# Fitting a nanobody to a YCII-related domain

How can a binder cover a partly greasy surface while satisfying the polar groups around it? This site on a YCII-related domain-containing protein from *Edaphobacter* sp. 4G125 mixes aliphatic and aromatic side chains with charged ones. Burying the former is generally rewarding, while stripping water from the latter carries a cost.

The target sequence is: MFFFLKLIPPRSSFAADMNPQERDLMQQHVVHIRSYFESGSVLAFGPVLAPEGSFGMAILNVPDLSAAQNILETDPSVVAGLNRFEIYPMHLGGAQGARESS

The starting nanobody (VHH) is: EVKLVESGGGLVQPGGSLRLSCAASGSISSLYLMGWYRQTPGKQRDLVADITSAGITKYGDSVKGRFTISRDNTKNTVYLQMNSLKPEDTAVYYCYGLADWFLNYWGQGTQVTVSS

Folding the sequences together gives this model.
Amino acid sequence: MFFFLKLIPPRSSFAADMNPQERDLMQQHVVHIRSYFESGSVLAFGPVLAPEGSFGMAILNVPDLSAAQNILETDPSVVAGLNRFEIYPMHLGGAQGARESS
Amino acid sequence: EVKLVESGGGLVQPGGSLRLSCAASGSISSLYLMGWYRQTPGKQRDLVADITSAGITKYGDSVKGRFTISRDNTKNTVYLQMNSLKPEDTAVYYCYGLADWFLNYWGQGTQVTVSS
């Protein structure tokens, strides 16, 4: 199954004003997401640079909603209460590699 | 580890121009945004301008039309051309970068003083 993940930072200015503790949690978050990317459960991920505040996105390929929720509920930034998340089931219409490399 | 090194600050008369540079070094393969904030004593840092690796720019309202941000991805350097400078532009200018997901990096700051 495929899922769209939105990772929501605590404030719209977060990228510019995170404190040292928040920055440490974000380093752990990056390690967490990248590990699932390397294992194939995360197909794509990265920041969305929205004018009113950036947020994170990921496309998940996992067996069910429970598996998708477990990825996020074990994310150190979510466990610590820094980031929130939203998960939506989706149909994947297609995917290609990054255009910069093609 | 990313390191940001600023240059080009100084003293200039009103109506004058300065060009700031910021060179990034270290593990810089994922710097997707670079730019400038400025700060006066007792105030918060304010966005001056930023630019993505794809060349998308954003400007603070008080500098729009007077300042131009540009980026050389081959040198991992961002530039701020500051024209028609005003006394209100006097501040410490900090280089700023975003890498990975939202890991931020800051330069040491360079003083810009606009005084007649």

Numbering is sequential along each chain and follows no antibody scheme. All structures and binding effects here are predictions from computer-built interfaces, not measurements. Each trial makes substitutions in the working design, the best binder so far.

## Trial 1: Y32→Q + N104→I + Y105→W

What follows from an amide in CDR1 and more nonpolar bulk in CDR3? The variant ranks lower, so the start remains the working design. Neither has a reliable placement on the target, and contacts cannot explain the difference.

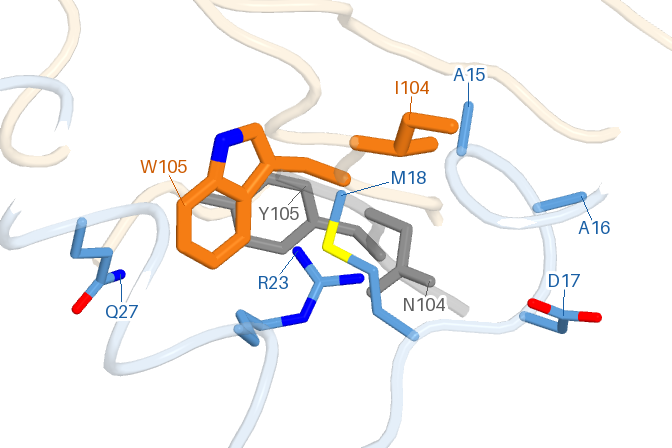
N104→I and Y105→W are shown near target A15, M18 and R23, with old side chains gray, new ones orange and target residues blue. In every panel, a dashed line is a polar contact in that particular model; the text counts only contacts that most of the models share.

## Trial 2: W101→N + F102→A + N104→W

Can CDR3 trade two adjacent aromatics for one farther along? The exchange is computed to be unfavorable and is dropped. It removes much nonpolar surface, but both binding modes are uncertain, so no particular contact can be blamed.

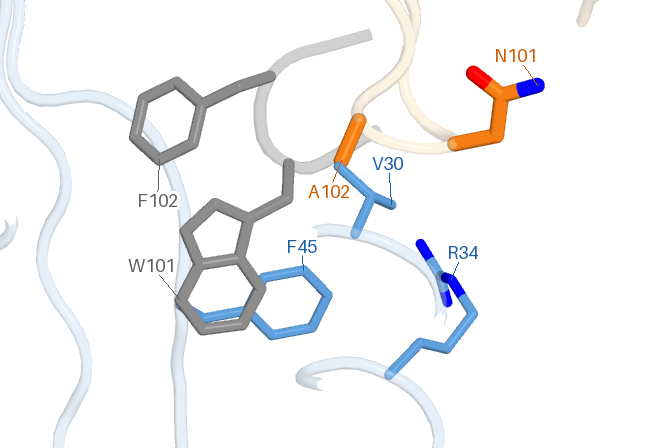
W101→N and F102→A appear near target V30, R34 and F45, with the old binder laid onto the new pose.

## Trial 3: Y32→T + Y96→F

What happens when one tyrosine shrinks and another loses its hydroxyl? This pair ranks higher and becomes the working design.

A credible pose now emerges. T32 in CDR1 rests against target P47, and F96 at the base of CDR3 meets target A15 and A16. Alanine side chains offer a hydroxyl no partner, which may explain why phenylalanine suits this spot. Less bulk at binder position 32 may also help, and the two effects cannot be separated.

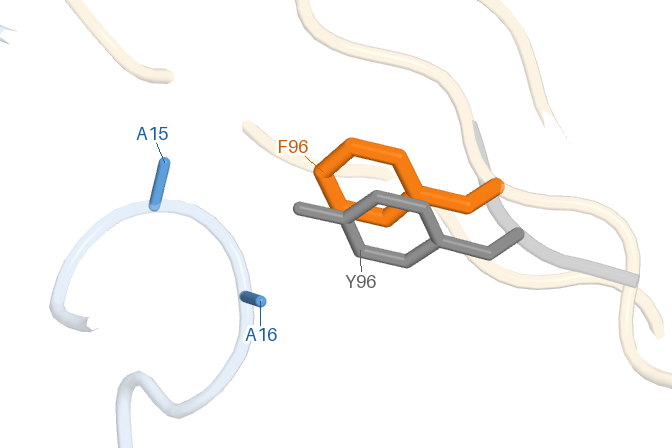
Y96→F is shown beside target A15 and A16.

## Trial 4: L33→Y + L103→R

How does the binder fare with larger, more polar replacements for two leucines? It ranks far lower, and both leucines stay.

Binder L33 touches target L49, while binder L103 lies along target M26, Q27 and V30 on a helix. The variant has no dependable pose. Arginine may bring charge into a largely nonpolar contact, or tyrosine may crowd target L49.

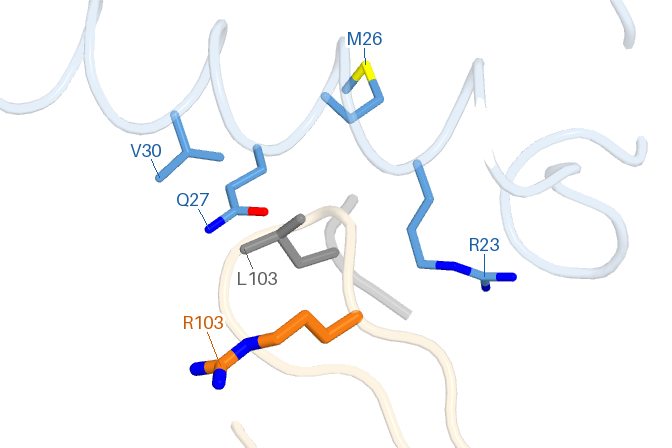
L103→R is shown with target R23, M26, Q27 and V30.

## Trial 5: F96→H + L103→A + N104→Q

What do a polar ring, a trimmed leucine and a longer amide do to CDR3? Together they are computed to be strongly unfavorable, and none is kept.

In the working design, N104 hydrogen-bonds to the target's A15 backbone, touches target M18, and bonds to target R23 through both side chain and backbone. Glutamine's extra carbon could misalign this network. The other substitutions plausibly weaken packing on the target's alanine pair and M26 helix, though the new placement is too uncertain to tell.

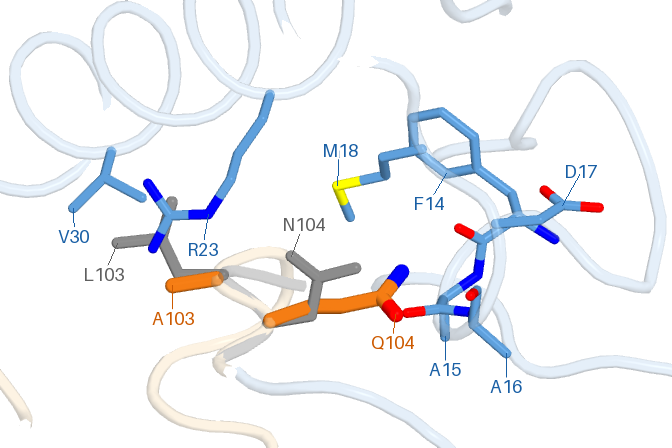
N104→Q and L103→A appear near target A15, M18, R23 and V30, with the variant laid onto the earlier design's pose.

## Trial 6: F102→Y + N104→S

What comes of adding a hydroxyl to one ring and shortening a nearby polar residue? The result ranks far lower and is set aside.

Binder F102 nestles among target A15, M26, P47, S54 and F55, mostly nonpolar surroundings where a hydroxyl may be costly to bury. Serine may also fall short of asparagine's partners. Either could explain why the variant finds no convincing placement.

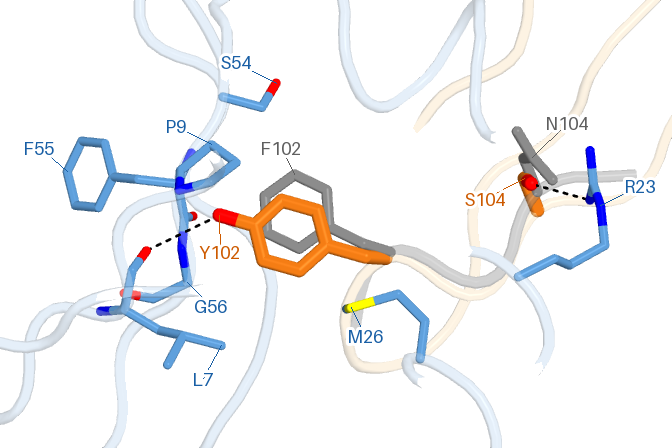
F102→Y and N104→S are shown with target P9, R23, M26, S54 and F55.

## Trial 7: T52→S + L103→E

Does it help to remove a methyl group from CDR2 and put an acid in CDR3? The combination is computed to be highly unfavorable, leaving the working design unchanged.

Binder T52 contacts target L49 and binder L103 covers the M26 helix, but the variant's contacts are unresolved. Both charges at position 103 have now accompanied large losses. That suggests a preference for a nonpolar side chain, although neither charge is tested alone.

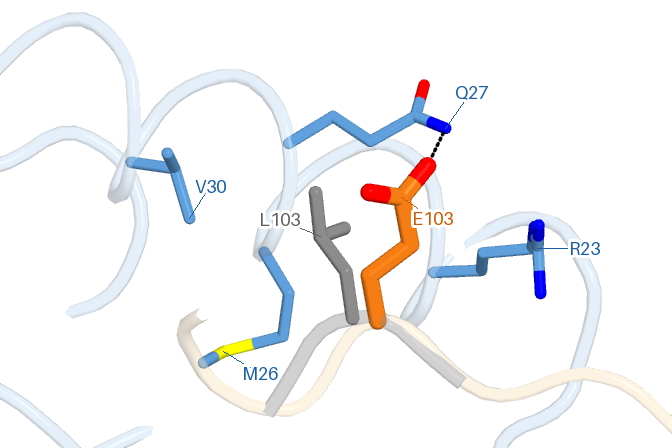
L103→E is shown against target R23, M26, Q27 and V30.

## Trial 8: T52→H + N104→W

How do rings compare with two small polar side chains? They rank much lower and are discarded.

No trustworthy pose remains. Tryptophan lacks asparagine's side-chain oxygen and is far larger, so it probably cannot reproduce the bridge between target A15 and R23. Histidine could separately disturb the contact with target L49.

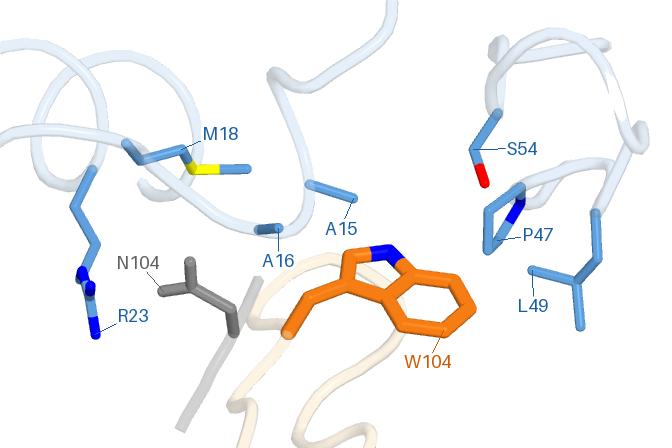
N104→W is shown with target A15, A16, M18 and R23.

## Trial 9: L98→M + A99→R

What if two neighboring CDR3 side chains grow longer? The effect is computed to be very unfavorable, so neither carries forward.

Binder L98 sits against target A15 and P47, while binder A99 only grazes that proline. The variant cannot be placed with confidence. Methionine's flexibility may loosen the fit, or arginine may demand room and solvation that this edge cannot supply.

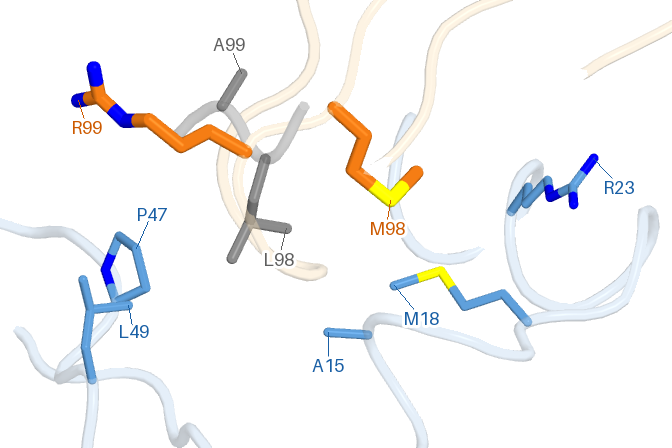
L98→M and A99→R are shown near target A15, P47 and L49.

## Trial 10: T32→V + L98→R + D100→I

Suppose two polar residues turn hydrophobic while a leucine turns charged: how does the design respond? It ranks far below the working design, which is retained.

Beforehand, binder T32 and L98 share target P47, and binder D100 leans on target F45. Afterward, the pose is uncertain. Arginine seems a poor match for the alanine and proline that leucine covers, but either of the other substitutions could contribute.

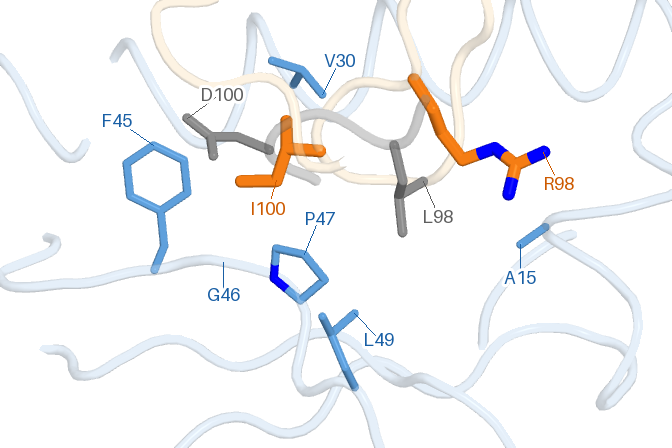
D100→I and L98→R are shown with target A15, F45, G46 and P47.

## Trial 11: T32→S + W101→F

What is the effect of a smaller alcohol in CDR1 and a smaller aromatic in CDR3? The pair is computed to be favorable, and both enter the working design.

Binder F101 keeps tryptophan's contacts with target V30, I33 and F45 and adds target R34. Binder S32 only brushes target P47 and L49, where threonine pressed against P47. Meanwhile, binder F102 gains target F14. The smaller residues may let the loops settle differently, but neither earns the credit alone.

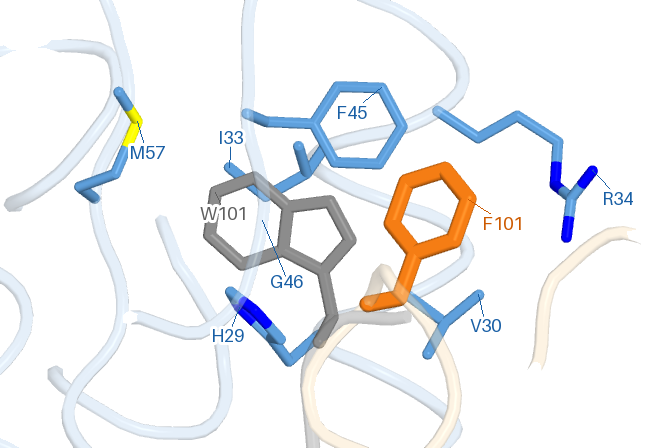
W101→F is shown among target V30, I33, R34 and F45.

## Trial 12: T52→I + D100→N + F101→Y

How do a greasier CDR2, a neutralized acid and an added ring hydroxyl add up? The variant ranks lower and is not adopted.

All three positions keep their partners: I52 meets target L49, N100 skims target F45, G46 and P47, and Y101 occupies the same helix-and-strand patch. The contacts therefore do not explain the decline. A cost for partly burying the tyrosine hydroxyl is one possibility.

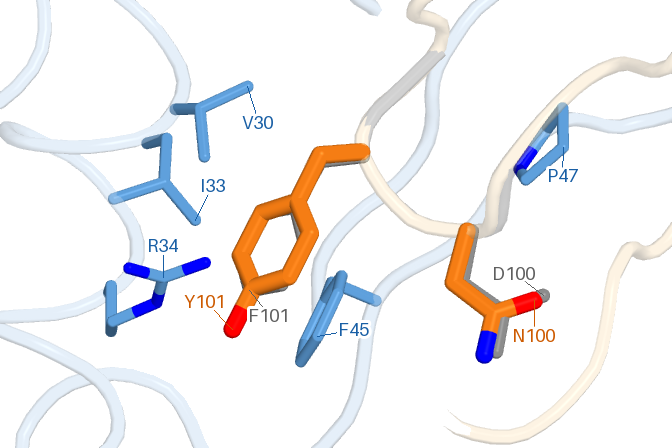
F101→Y and D100→N are shown with target V30, I33, R34, F45 and P47.

## Trial 13: F101→N + L103→V + N104→P

What happens when CDR3 swaps a ring for an amide, shortens a leucine and takes on a proline? This set is computed to be strongly unfavorable and is dropped.

The binding mode becomes unclear. Proline has neither a backbone NH nor a side-chain amide, so it cannot offer asparagine's full network with target A15 and R23. The other two substitutions probably reduce coverage of the helix around target V30.

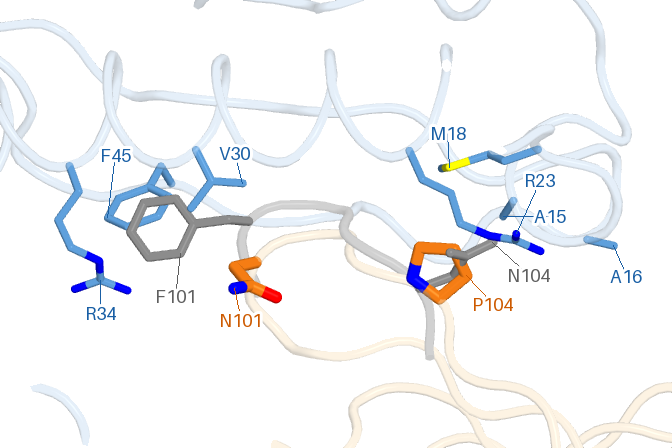
N104→P and F101→N are shown near target A15, R23, V30 and F45.

## Trial 14: F96→Y + L98→G

How does restoring tyrosine at position 96 combine with removing the side chain at 98? The design ranks far lower, so F96 and L98 remain.

Both residues cover target A15 in the working design, and the variant lacks a well-defined pose. This fits the earlier inference about the hydroxyl. However, glycine also removes packing surface and frees the backbone, which could be enough by itself.

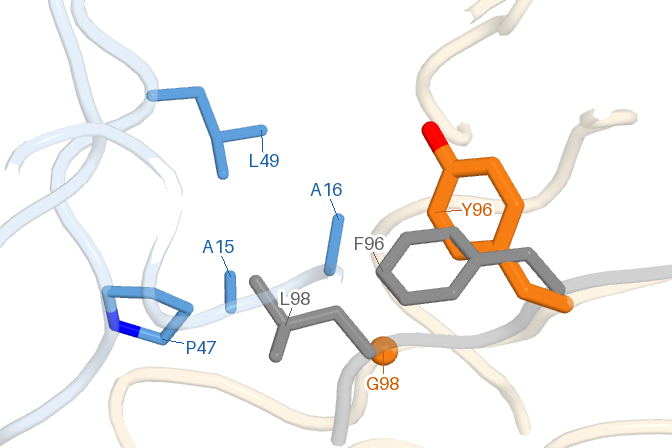
F96→Y and L98→G appear near target A15, A16, P47 and L49, with the variant laid onto the earlier design's pose.

## Trial 15: A99→S + F101→W + Y105→W

What do a small hydroxyl and two tryptophans bring to CDR3? The trio ranks higher and is carried forward.

Binder W101 contacts target V30, I33, R34 and F45, just as phenylalanine does. Binder S99 and W105 lightly touch target P47 and R23 respectively, like their predecessors, and binder L98 loses its packing against target P47. These contacts do not account for the gain. Since swaps in both directions at position 101 accompany improvements, either ring appears acceptable there.

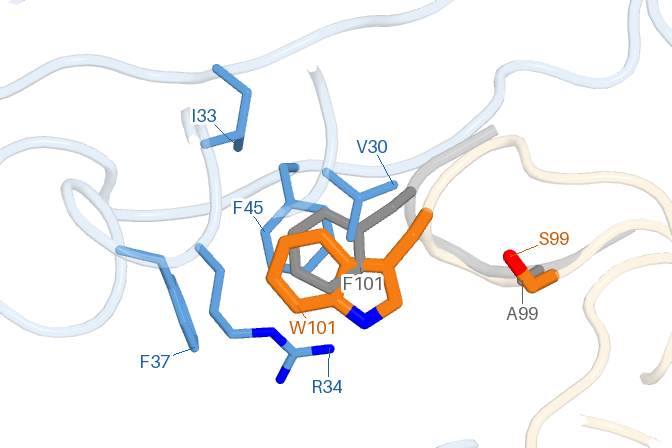
F101→W and A99→S are shown with target V30, I33, R34, F37 and F45.

## Trial 16: F96→R + D100→S

What results from making CDR3 more positive by adding a base and removing an acid? The change is computed to be very unfavorable, and the working design stands.

Binder F96 covers target A15 and A16, while binder D100 makes only glancing contact with target F45, G46 and P47. The variant has no reliable placement. A charge facing the alanines is a plausible cause, though aspartate might also help shape the loop.

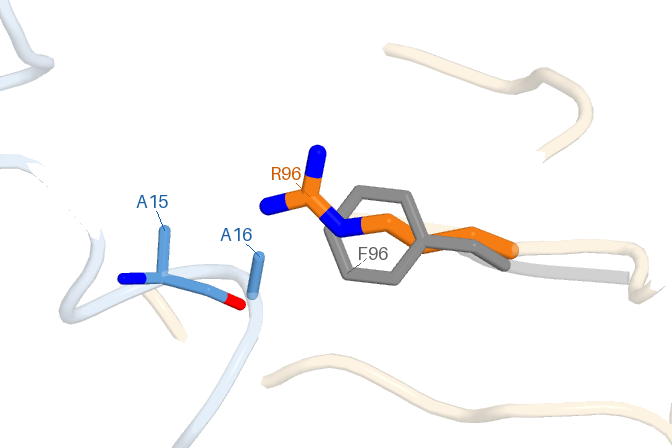
F96→R is shown beside target A15 and A16.

## The resulting design

The best design overall comes from trial 15. It ranks far higher than the start and has a confidently predicted interface. Its net substitutions are Y32→S + Y96→F + A99→S + Y105→W, with position 101 back at tryptophan.

Its sequence is: EVKLVESGGGLVQPGGSLRLSCAASGSISSLSLMGWYRQTPGKQRDLVADITSAGITKYGDSVKGRFTISRDNTKNTVYLQMNSLKPEDTAVYYCFGLSDWFLNWWGQGTQVTVSS

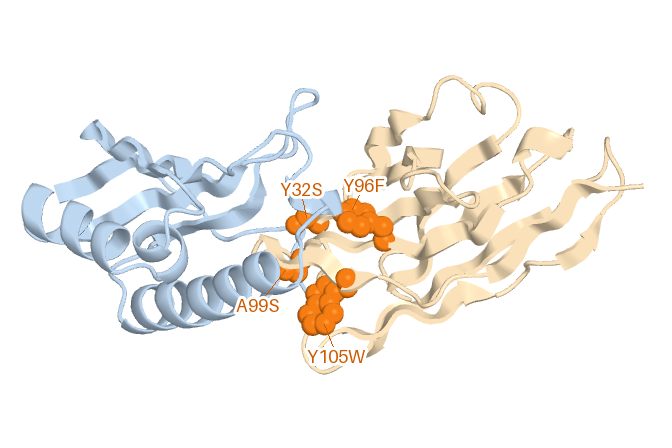
The whole final complex is shown with the target pale blue, the binder pale orange and the side chains that differ from the start as orange spheres.

## What this target wants from a binder

The predictions favor a largely hydrophobic CDR3 with one well-placed amide. Binder F96 and L98 cover the target's alanine patch, and tryptophan or phenylalanine at 101 spans target V30, I33, R34 and F45. Binder F102 fits among target F14, A15, M18, M26, P47, S54 and F55, while binder L103 lies against target M26 and Q27. Binder N104 supplies hydrogen bonds to the target's A15 backbone and R23.

Around this core, the favored designs carry serine or threonine at position 32. In the final model, binder S32, L33 and T52 gather around target L49, and binder S53 hydrogen-bonds to target E100. Framework residues Y37 and W106 rest on target A16. Positions 99 and 105 make only light contact and accommodate serine and tryptophan respectively.

The predictions disfavor designs with charges at binder positions 96, 98, 99 or 103, more polar replacements at 96, 101 or 102, shortened side chains at 98 or 103, or any of the tested replacements for N104. Because every trial combines substitutions, these preferences are inferences from recurring patterns.